Designing a nanobody against a bacterial DUF1858 domain-containing protein

The target is a DUF1858 domain-containing protein from bacteria.

Target sequence: MRERITLDINLKELLEKYPETKEILWDYGLGKLEEEDLLDIVADKLTLKGFFRLMELDEEDQGKLWMEIQNLIRELEDSSWKEKN

Starting nanobody, numbered sequentially along the chain: QVQLQESGGGLVQAGGSLRLSCAASGHARLLYAVGWFRQAPGKEREFVGAIILLLDKLSYADSVKDRFTISRDNAKNTVYLEMNNLKPEDTAVYYCAAINILTVLKDNPENSPYWGQGTQVTVSS

The two are predicted to dock like this:
């Protein structure tokens, strides 16, 4: 299984390409950024790894979220390829 | 472009209390964290406590954690250090320092916190 993204992906790019990841990240700080009107200011300047650091997530939560994001992206791309072909 | 101004220092008897303020102006909405530090004559500057504003996450040095409390007032862009049960060893110049969220986000970050000018706290025995 190959990853489609890395932890260095720009957060804005991640959310635009895979909007479903917004739900995964929401309770881990993305919602707070949106509530404070900071998300638009920082998303283009923040990697996914930078987001984890900004929210001071521990290693367990980082690993869980990374796995969830990768699984979501894999499932979405597999489904898209089958429908086109 | 953040300016920090400490206030509330002074002379107090041992066992007394003081509240320091760190008022931020300029682009204060972008602040990520505010920390309190102190420096006594002949000693190195030491960490007292901090708040990560976005997360409301507090931390304190072990020497003060049962006596000092950090709080904030977002409407005033002000962070407070409430110091209770003061001891002569708490005598120092107290500084606030802040980092903005964009500094934390840079790929090659220069760690350039904004510093206040300091306020003297003197605790008499």
């Amino acid at each position: 299984m190959r990853e489609r993204i890395t932890l260095d992906i720009n957060l804005k790019e991640l959310l635009e390409k895979y909007p479903e990841t917004k739900e995964i990240l929401w309770d881990y700080g993305l919602g707070k950024l949106e509530e404070e009107d900071l998300l638009d200011i920082v998303a283009d300047k923040l990697t996914l790894k930078g987001f984890f650091r900004l929210m001071e997530l521990d290693e367990e939560d980082q690993g869980k979220l990374w796995m969830e994001i990768q699984n979501l992206i894999r499932e979405l791309e597999d489904s898209s390829w089958k429908e086109k072909n | 472009q953040v300016q920090l101004q400490e206030s509330g220092g002074g002379l107090v008897q041992a066992g007394g209390s003081l509240r320091l303020s760190c008022a931020a102006s300029g682009h204060a909405r972008l602040l990520y964290a505010v920390g309190w530090f102190r420096q006594a004559p002949g000693k190195e500057r030491e960490f007292v406590g901090a708040i990560i504003l976005l997360l409301d996450k507090l931390s304190y040095a072990d020497s003060v954690k049962d006596r000092f409390t950090i709080s904030r007032d977002n409407a005033k862009n002000t962070v407070y250090l409430e110091m209770n049960n003061l001891k002569p060893e708490d005598t120092a110049v107290y500084y606030c320092a802040a980092i903005n969220i964009l500094t934390v986000l840079k790929d090659n970050p220069e760690n350039s916190p904004y510093w206040g000018q300091g306020t003297q706290v003197t605790v008499s025995s």

Every structure and outcome here comes from computer prediction, and none has been measured in the lab.

The first candidate carries R29L+K57F. In the starting binder, Arg29 of CDR1 hydrogen-bonds to the backbone of target Glu36, and Lys57 of CDR2 forms a salt bridge with target Glu56. The candidate underperforms in silico, so the starting design remains the parent sequence. It cannot be docked with confidence. Neither leucine nor phenylalanine can supply the old polar interactions, which may explain the decline, though either substitution could be responsible.

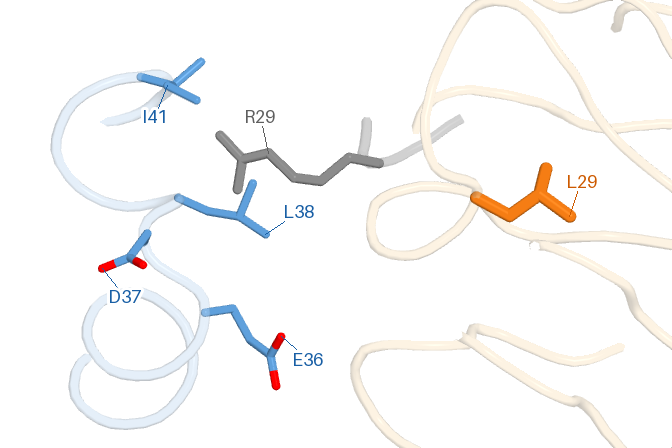
R29L, with the variant laid onto the earlier pose near target Glu36, Asp37, Leu38 and Ile41; the old side chain is gray, the new one orange and target residues blue. These views use one predicted model apiece and draw its polar contacts as dashes; a bond that most other predictions lack is treated as absent in the text.

L53F changes a CDR2 leucine that has no consistent contact with the target. The result is expected to be a stronger binder and becomes the parent sequence. Binder Phe53 only grazes target Lys32 and Glu36. Elsewhere, binder Arg72 gains a salt bridge with target Glu36, while binder Tyr32 loses its hydrogen bond and binder Ile101 loses packing. These mixed changes do not clearly explain the gain.

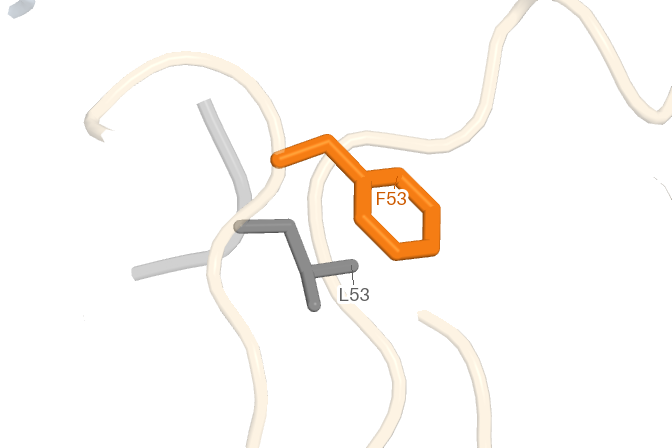
L53F, with no target residue close enough to be drawn.

L54Q replaces the binder's Leu54, a CDR2 residue nestled against target Lys32, Leu33, Leu54 and Met55. This is computed to be highly unfavorable and is dropped. No reliable pose emerges. The leucine's partners offer a largely nonpolar surface, where a glutamine amide would probably give up water without finding new hydrogen bonds.

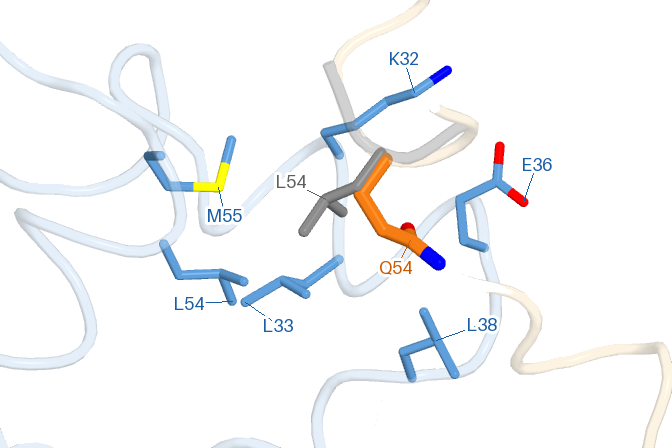
L54Q, with the variant laid onto the earlier pose near target Lys32, Leu33, Leu54 and Met55.

L105I+K106Q alters neighbors in CDR3. Binder Leu105 rests on target Val42, Lys45 and Leu46, while binder Lys106 has no lasting contact. The candidate outperforms the parent sequence in silico by a wide margin and takes its place. Ile105 keeps the leucine's partners, adds target Leu54 and makes a backbone hydrogen bond to target Arg53, and Gln106 lies against target Lys45. Binder Tyr32 regains its hydrogen bond, and binder Leu30 and Ile101 pack against target Ile41 and Val42, respectively, although the Arg72 bridge disappears. Branching at the beta carbon may seat the loop better, and removing a positive charge near target Lys45 may ease repulsion. The two effects cannot be separated.

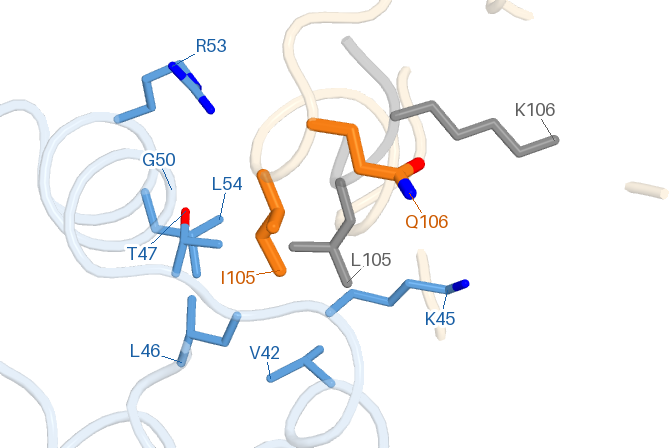
L105I+K106Q beside target Val42, Lys45, Leu46, Arg53 and Leu54.

Next comes Y32R+I105M. Binder Tyr32, in CDR1, lies against target Leu54 and hydrogen-bonds to its backbone, and binder Ile105 holds the contacts just described. The pair is expected to give a much weaker binder and is not kept. Arg32 still touches target Leu54 and forms a salt bridge with target Glu56, but the backbone hydrogen bond is gone. Met105 contacts only target Leu46 and Thr47, and binder Asp107 leaves target Arg53. A long, flexible methionine may fit this site poorly, though the loss of tyrosine could matter as much. A new salt bridge does not guarantee a better interface.

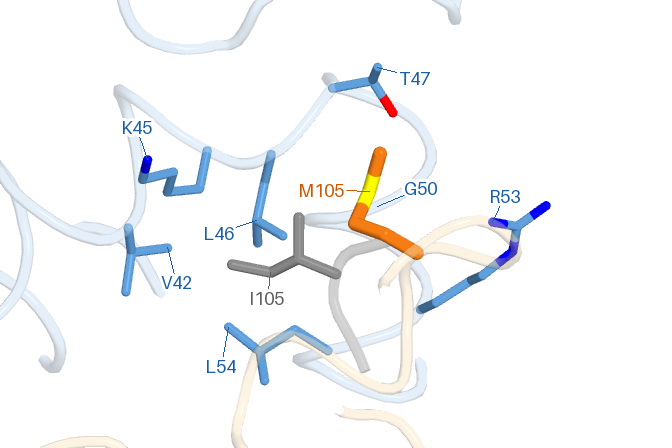
I105M beside target Val42, Lys45, Leu46, Thr47, Arg53 and Leu54.

I105V shortens the same binder isoleucine, which sits among target Val42, Lys45, Leu46 and Leu54. The candidate performs about equally in silico, and the parent sequence retains Ile105. Valine preserves that packing and the backbone hydrogen bond to target Arg53, while binder Ile101 picks up target Leu38. Both side chains are beta-branched, suggesting that this shape matters more than isoleucine's extra carbon.

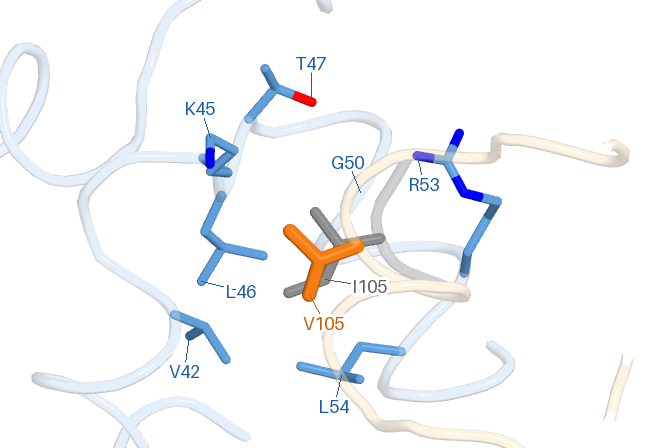
I105V beside target Val42, Lys45, Leu46, Arg53 and Leu54.

R29K+D107G pairs changes in CDR1 and CDR3. In the current model, binder Arg29 hydrogen-bonds to the backbone of target Asp37, and binder Asp107 leans on target Arg53. The combination is computed to be favorable, and both substitutions enter the parent sequence. Lys29 hydrogen-bonds to the backbone of target Glu36 and lays its aliphatic stem against target Leu38. Gly107 only brushes target Arg53, and binder Val104 loses a backbone hydrogen bond to that arginine. Lysine may fit its site better, or glycine may let CDR3 relax, but neither is tested alone.

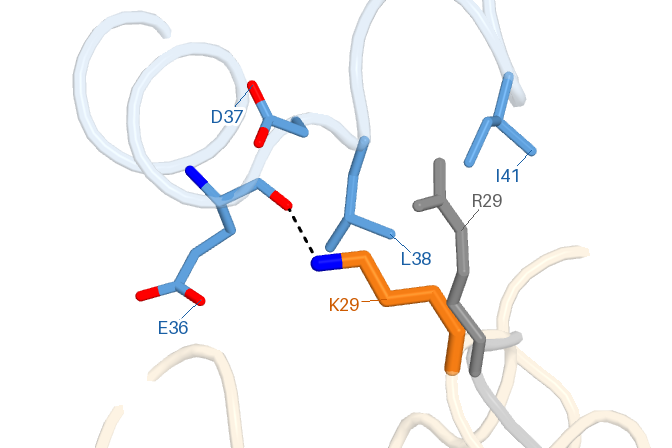
R29K beside target Glu36, Asp37, Leu38 and Ile41.

In A28T+E110G, neither original binder residue, Ala28 in CDR1 or Glu110 in CDR3, regularly touches the target. The computed effect is neutral, and the parent sequence stands. The replacements also stay clear of the target, which probably explains why they are tolerated.

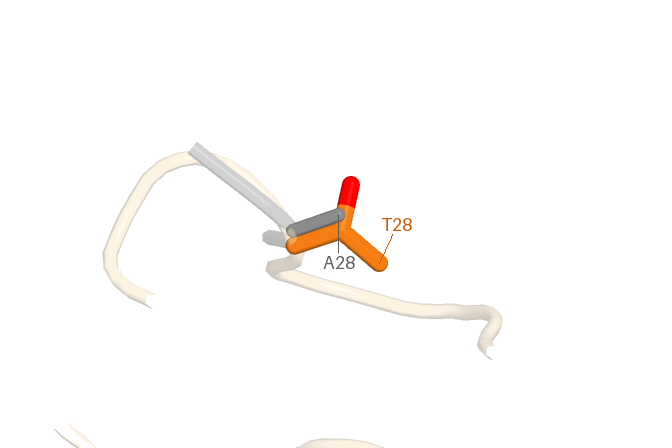
A28T, with no target residue near enough to show.

G107R puts a long, charged side chain on the binder where glycine skims target Arg53. The candidate underperforms badly in silico and is set aside. Arg107 brings its positive charge close to that of target Arg53, making repulsion a likely cause, perhaps along with lost backbone freedom. Despite some new packing elsewhere, binder Lys29 loses its contacts and binder Tyr32 its hydrogen bond, so the disturbance seems to reach CDR1.

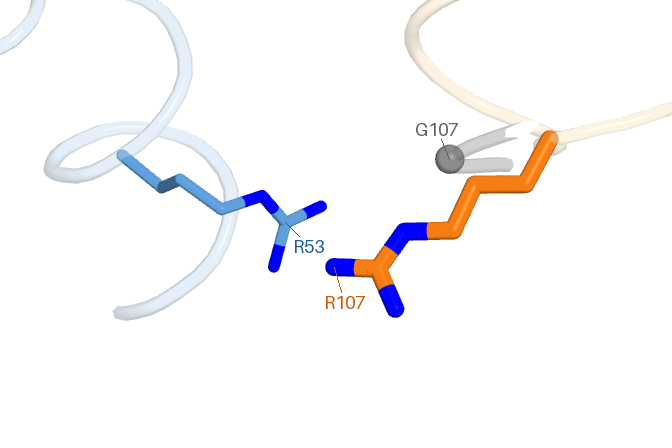
G107R near target Arg53, with the old binder laid onto the new pose.

D56A+G107S changes binder Asp56, a CDR2 residue that forms a salt bridge with target Lys32, along with the glycine at the edge of target Arg53. A much weaker binder is expected, so neither substitution is adopted. Neither Ala56 nor Ser107 holds a contact, binder Lys29 lets go, and binder Leu102 leaves target Val42. Removing the charge pair is a plausible cause, but serine may also restrict a loop shape that glycine allows.

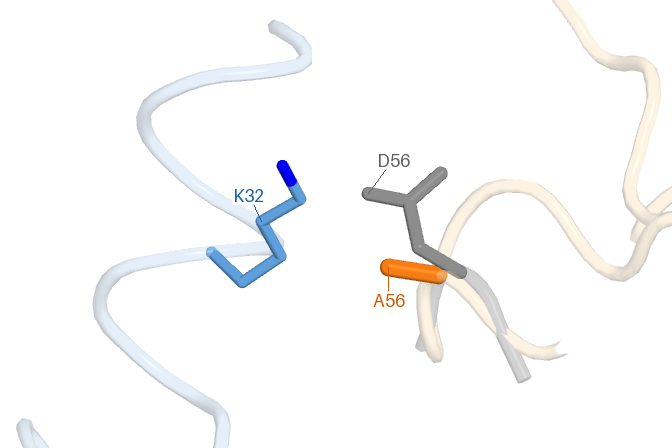
D56A beside target Lys32.

L31I+S112Y involves binder Leu31 in CDR1 and Ser112 in CDR3, both without stable target contacts. It is computed to be unfavorable, leaving the parent sequence unchanged. The new residues make no contact either, yet binder Lys29 detaches and binder Leu102 loses target Val42. An indirect effect on loop shape is possible, though the contacts do not reveal its source.

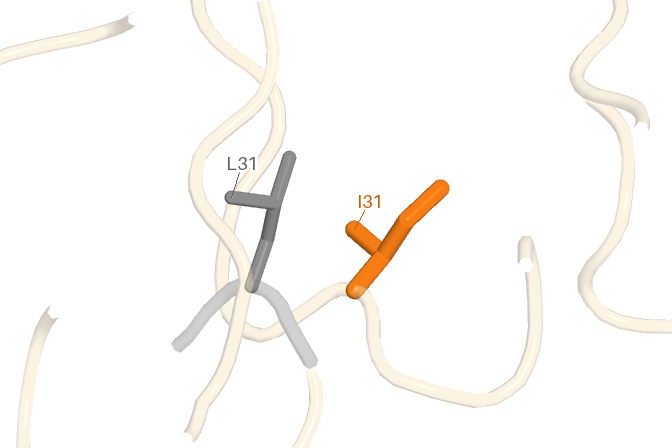
L31I, with no target residue within drawing range.

N100T+S112Y combines the same tyrosine with a change at binder Asn100, another CDR3 residue with no regular target partner. This candidate underperforms severely in silico and is discarded. Thr100 and Tyr112 remain off the target, while binder Lys29 loses its hydrogen bond and binder Leu102 and Val104 separate from target Val42 and Arg53, respectively. Asn100 may help support the loop. S112Y is also suspect, since both candidates carrying it decline, but it is never isolated.

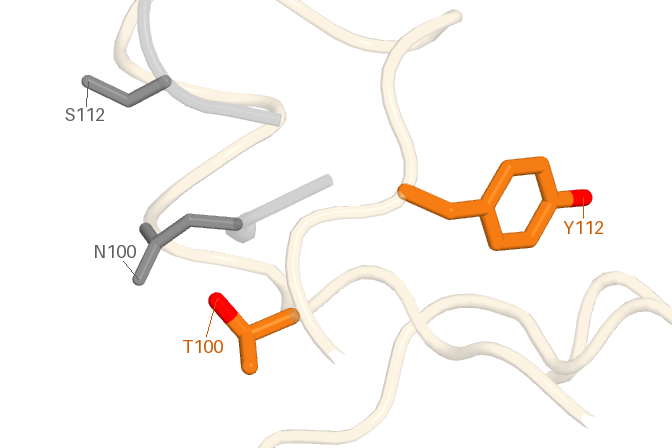
N100T+S112Y, with no target residue close enough to appear.

L58T replaces a binder leucine in CDR2 that does not engage the target. The candidate is expected to bind about as well as the parent sequence and is not carried forward. Thr58 makes no contact, but the bridge between binder Asp56 and target Lys32 disappears. That bridge may therefore be dispensable, which cautions against blaming D56A alone for the earlier decline.

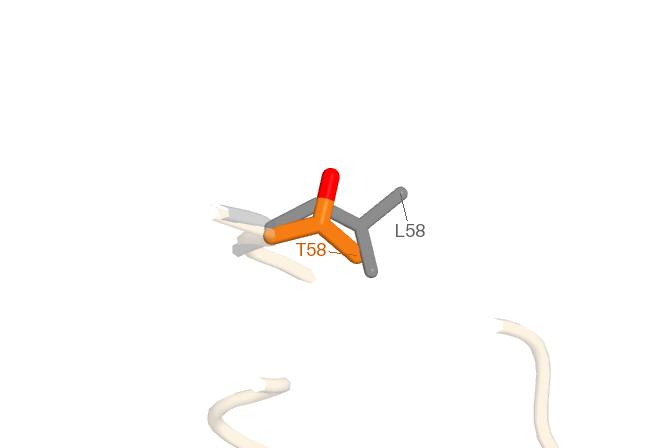
L58T, with no target residue near enough to draw.

A28T now appears alone, at a CDR1 alanine with no persistent target contact. It makes no appreciable difference in silico, so the parent sequence keeps Ala28. Thr28 also stays off the target, in agreement with the earlier paired substitution.

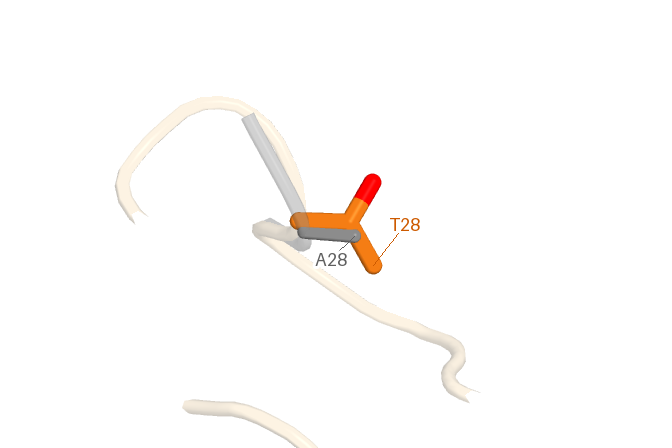
A28T on its own, with no target residue in range.

V34I+T103D changes binder Val34 in CDR1 and Thr103 in CDR3, neither of which has a steady partner on the target. The candidate is expected to be a weaker binder and is not retained. Neither new residue makes contact, but binder Lys29 loses its interactions and binder Tyr32 its hydrogen bond. Extra bulk beneath the loops or a charge within the nonpolar stretch of CDR3 might shift the pose, though the contacts leave the cause open.

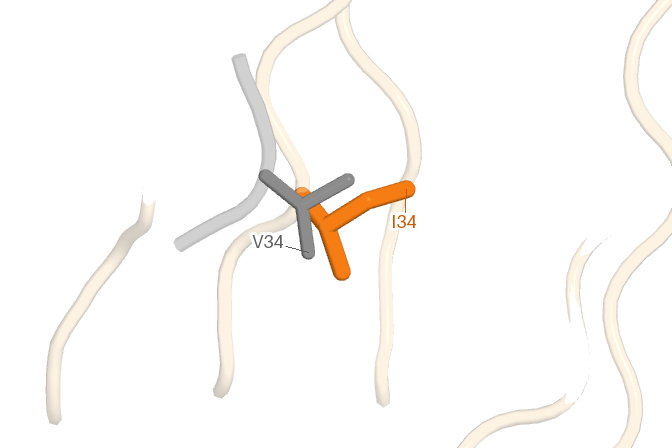
V34I, with no target residue close enough to be shown.

V104N swaps out a binder valine in CDR3 that packs against target Arg53 and Leu54. The substitution is computed to be very unfavorable and is left out. Asn104 keeps only a glancing contact with target Leu54, and binder Lys29 and Tyr32 again lose their hydrogen bonds. A polar amide is probably a poor match for the leucine and the arginine's aliphatic stem.

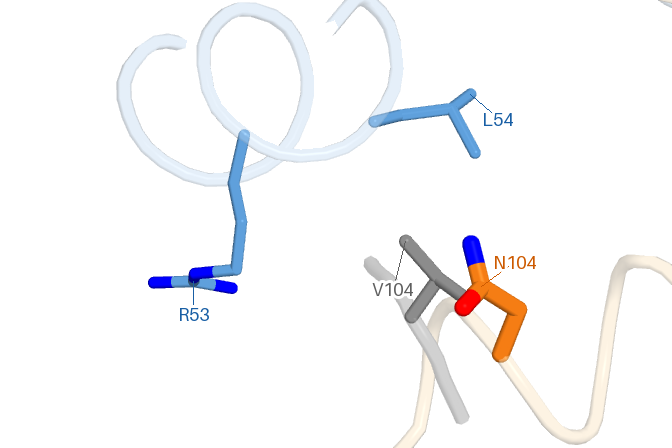
V104N beside target Arg53 and Leu54.

The best design overall carries R29K+L53F+L105I+K106Q+D107G. It greatly outperforms the starting nanobody in silico, and its interface is modelled with confidence.

Final sequence: QVQLQESGGGLVQAGGSLRLSCAASGHAKLLYAVGWFRQAPGKEREFVGAIIFLLDKLSYADSVKDRFTISRDNAKNTVYLEMNNLKPEDTAVYYCAAINILTVIQGNPENSPYWGQGTQVTVSS

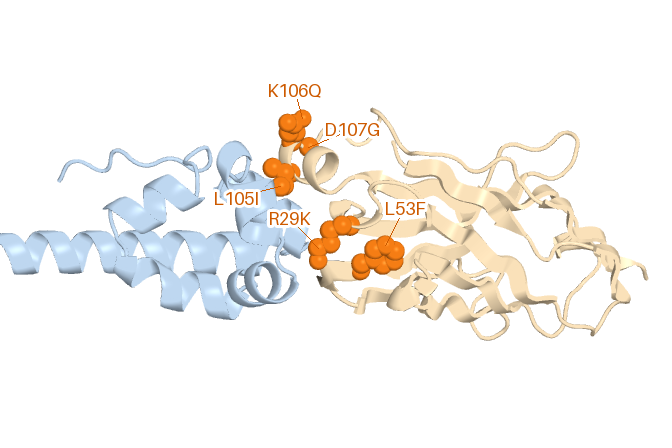
The final complex, with the target pale blue, the binder pale orange and side chains that differ from the start as orange spheres.

Against this target, the predictions favor nonpolar side chains covering a largely helical surface. In CDR2, binder Leu54 covers target Lys32, Leu33 and Met55, with binder Leu55 alongside. In CDR3, binder Ile101, Leu102, Val104 and Ile105 together cover target Val42, Lys45, Leu46, Gly50, Arg53 and Leu54. Binder position 105 suits a beta-branched isoleucine or valine. Phenylalanine is preferred to leucine at binder position 53, for reasons that remain unclear.

Around that core, the favored design uses binder Lys29 and Tyr32 as hydrogen-bond donors to the target backbone, and binder Lys57 to pair with target Glu56. It also has glutamine at 106 and glycine at 107, although the evidence for all of these comes largely from paired substitutions. The predictions argue against polar amides at binder positions 54 and 104, and against arginine at 107, next to target Arg53. Binder positions 28, 58 and 110 tolerate the changes tried, but other residues off the interface call for care, since they may hold the contacting loops in place.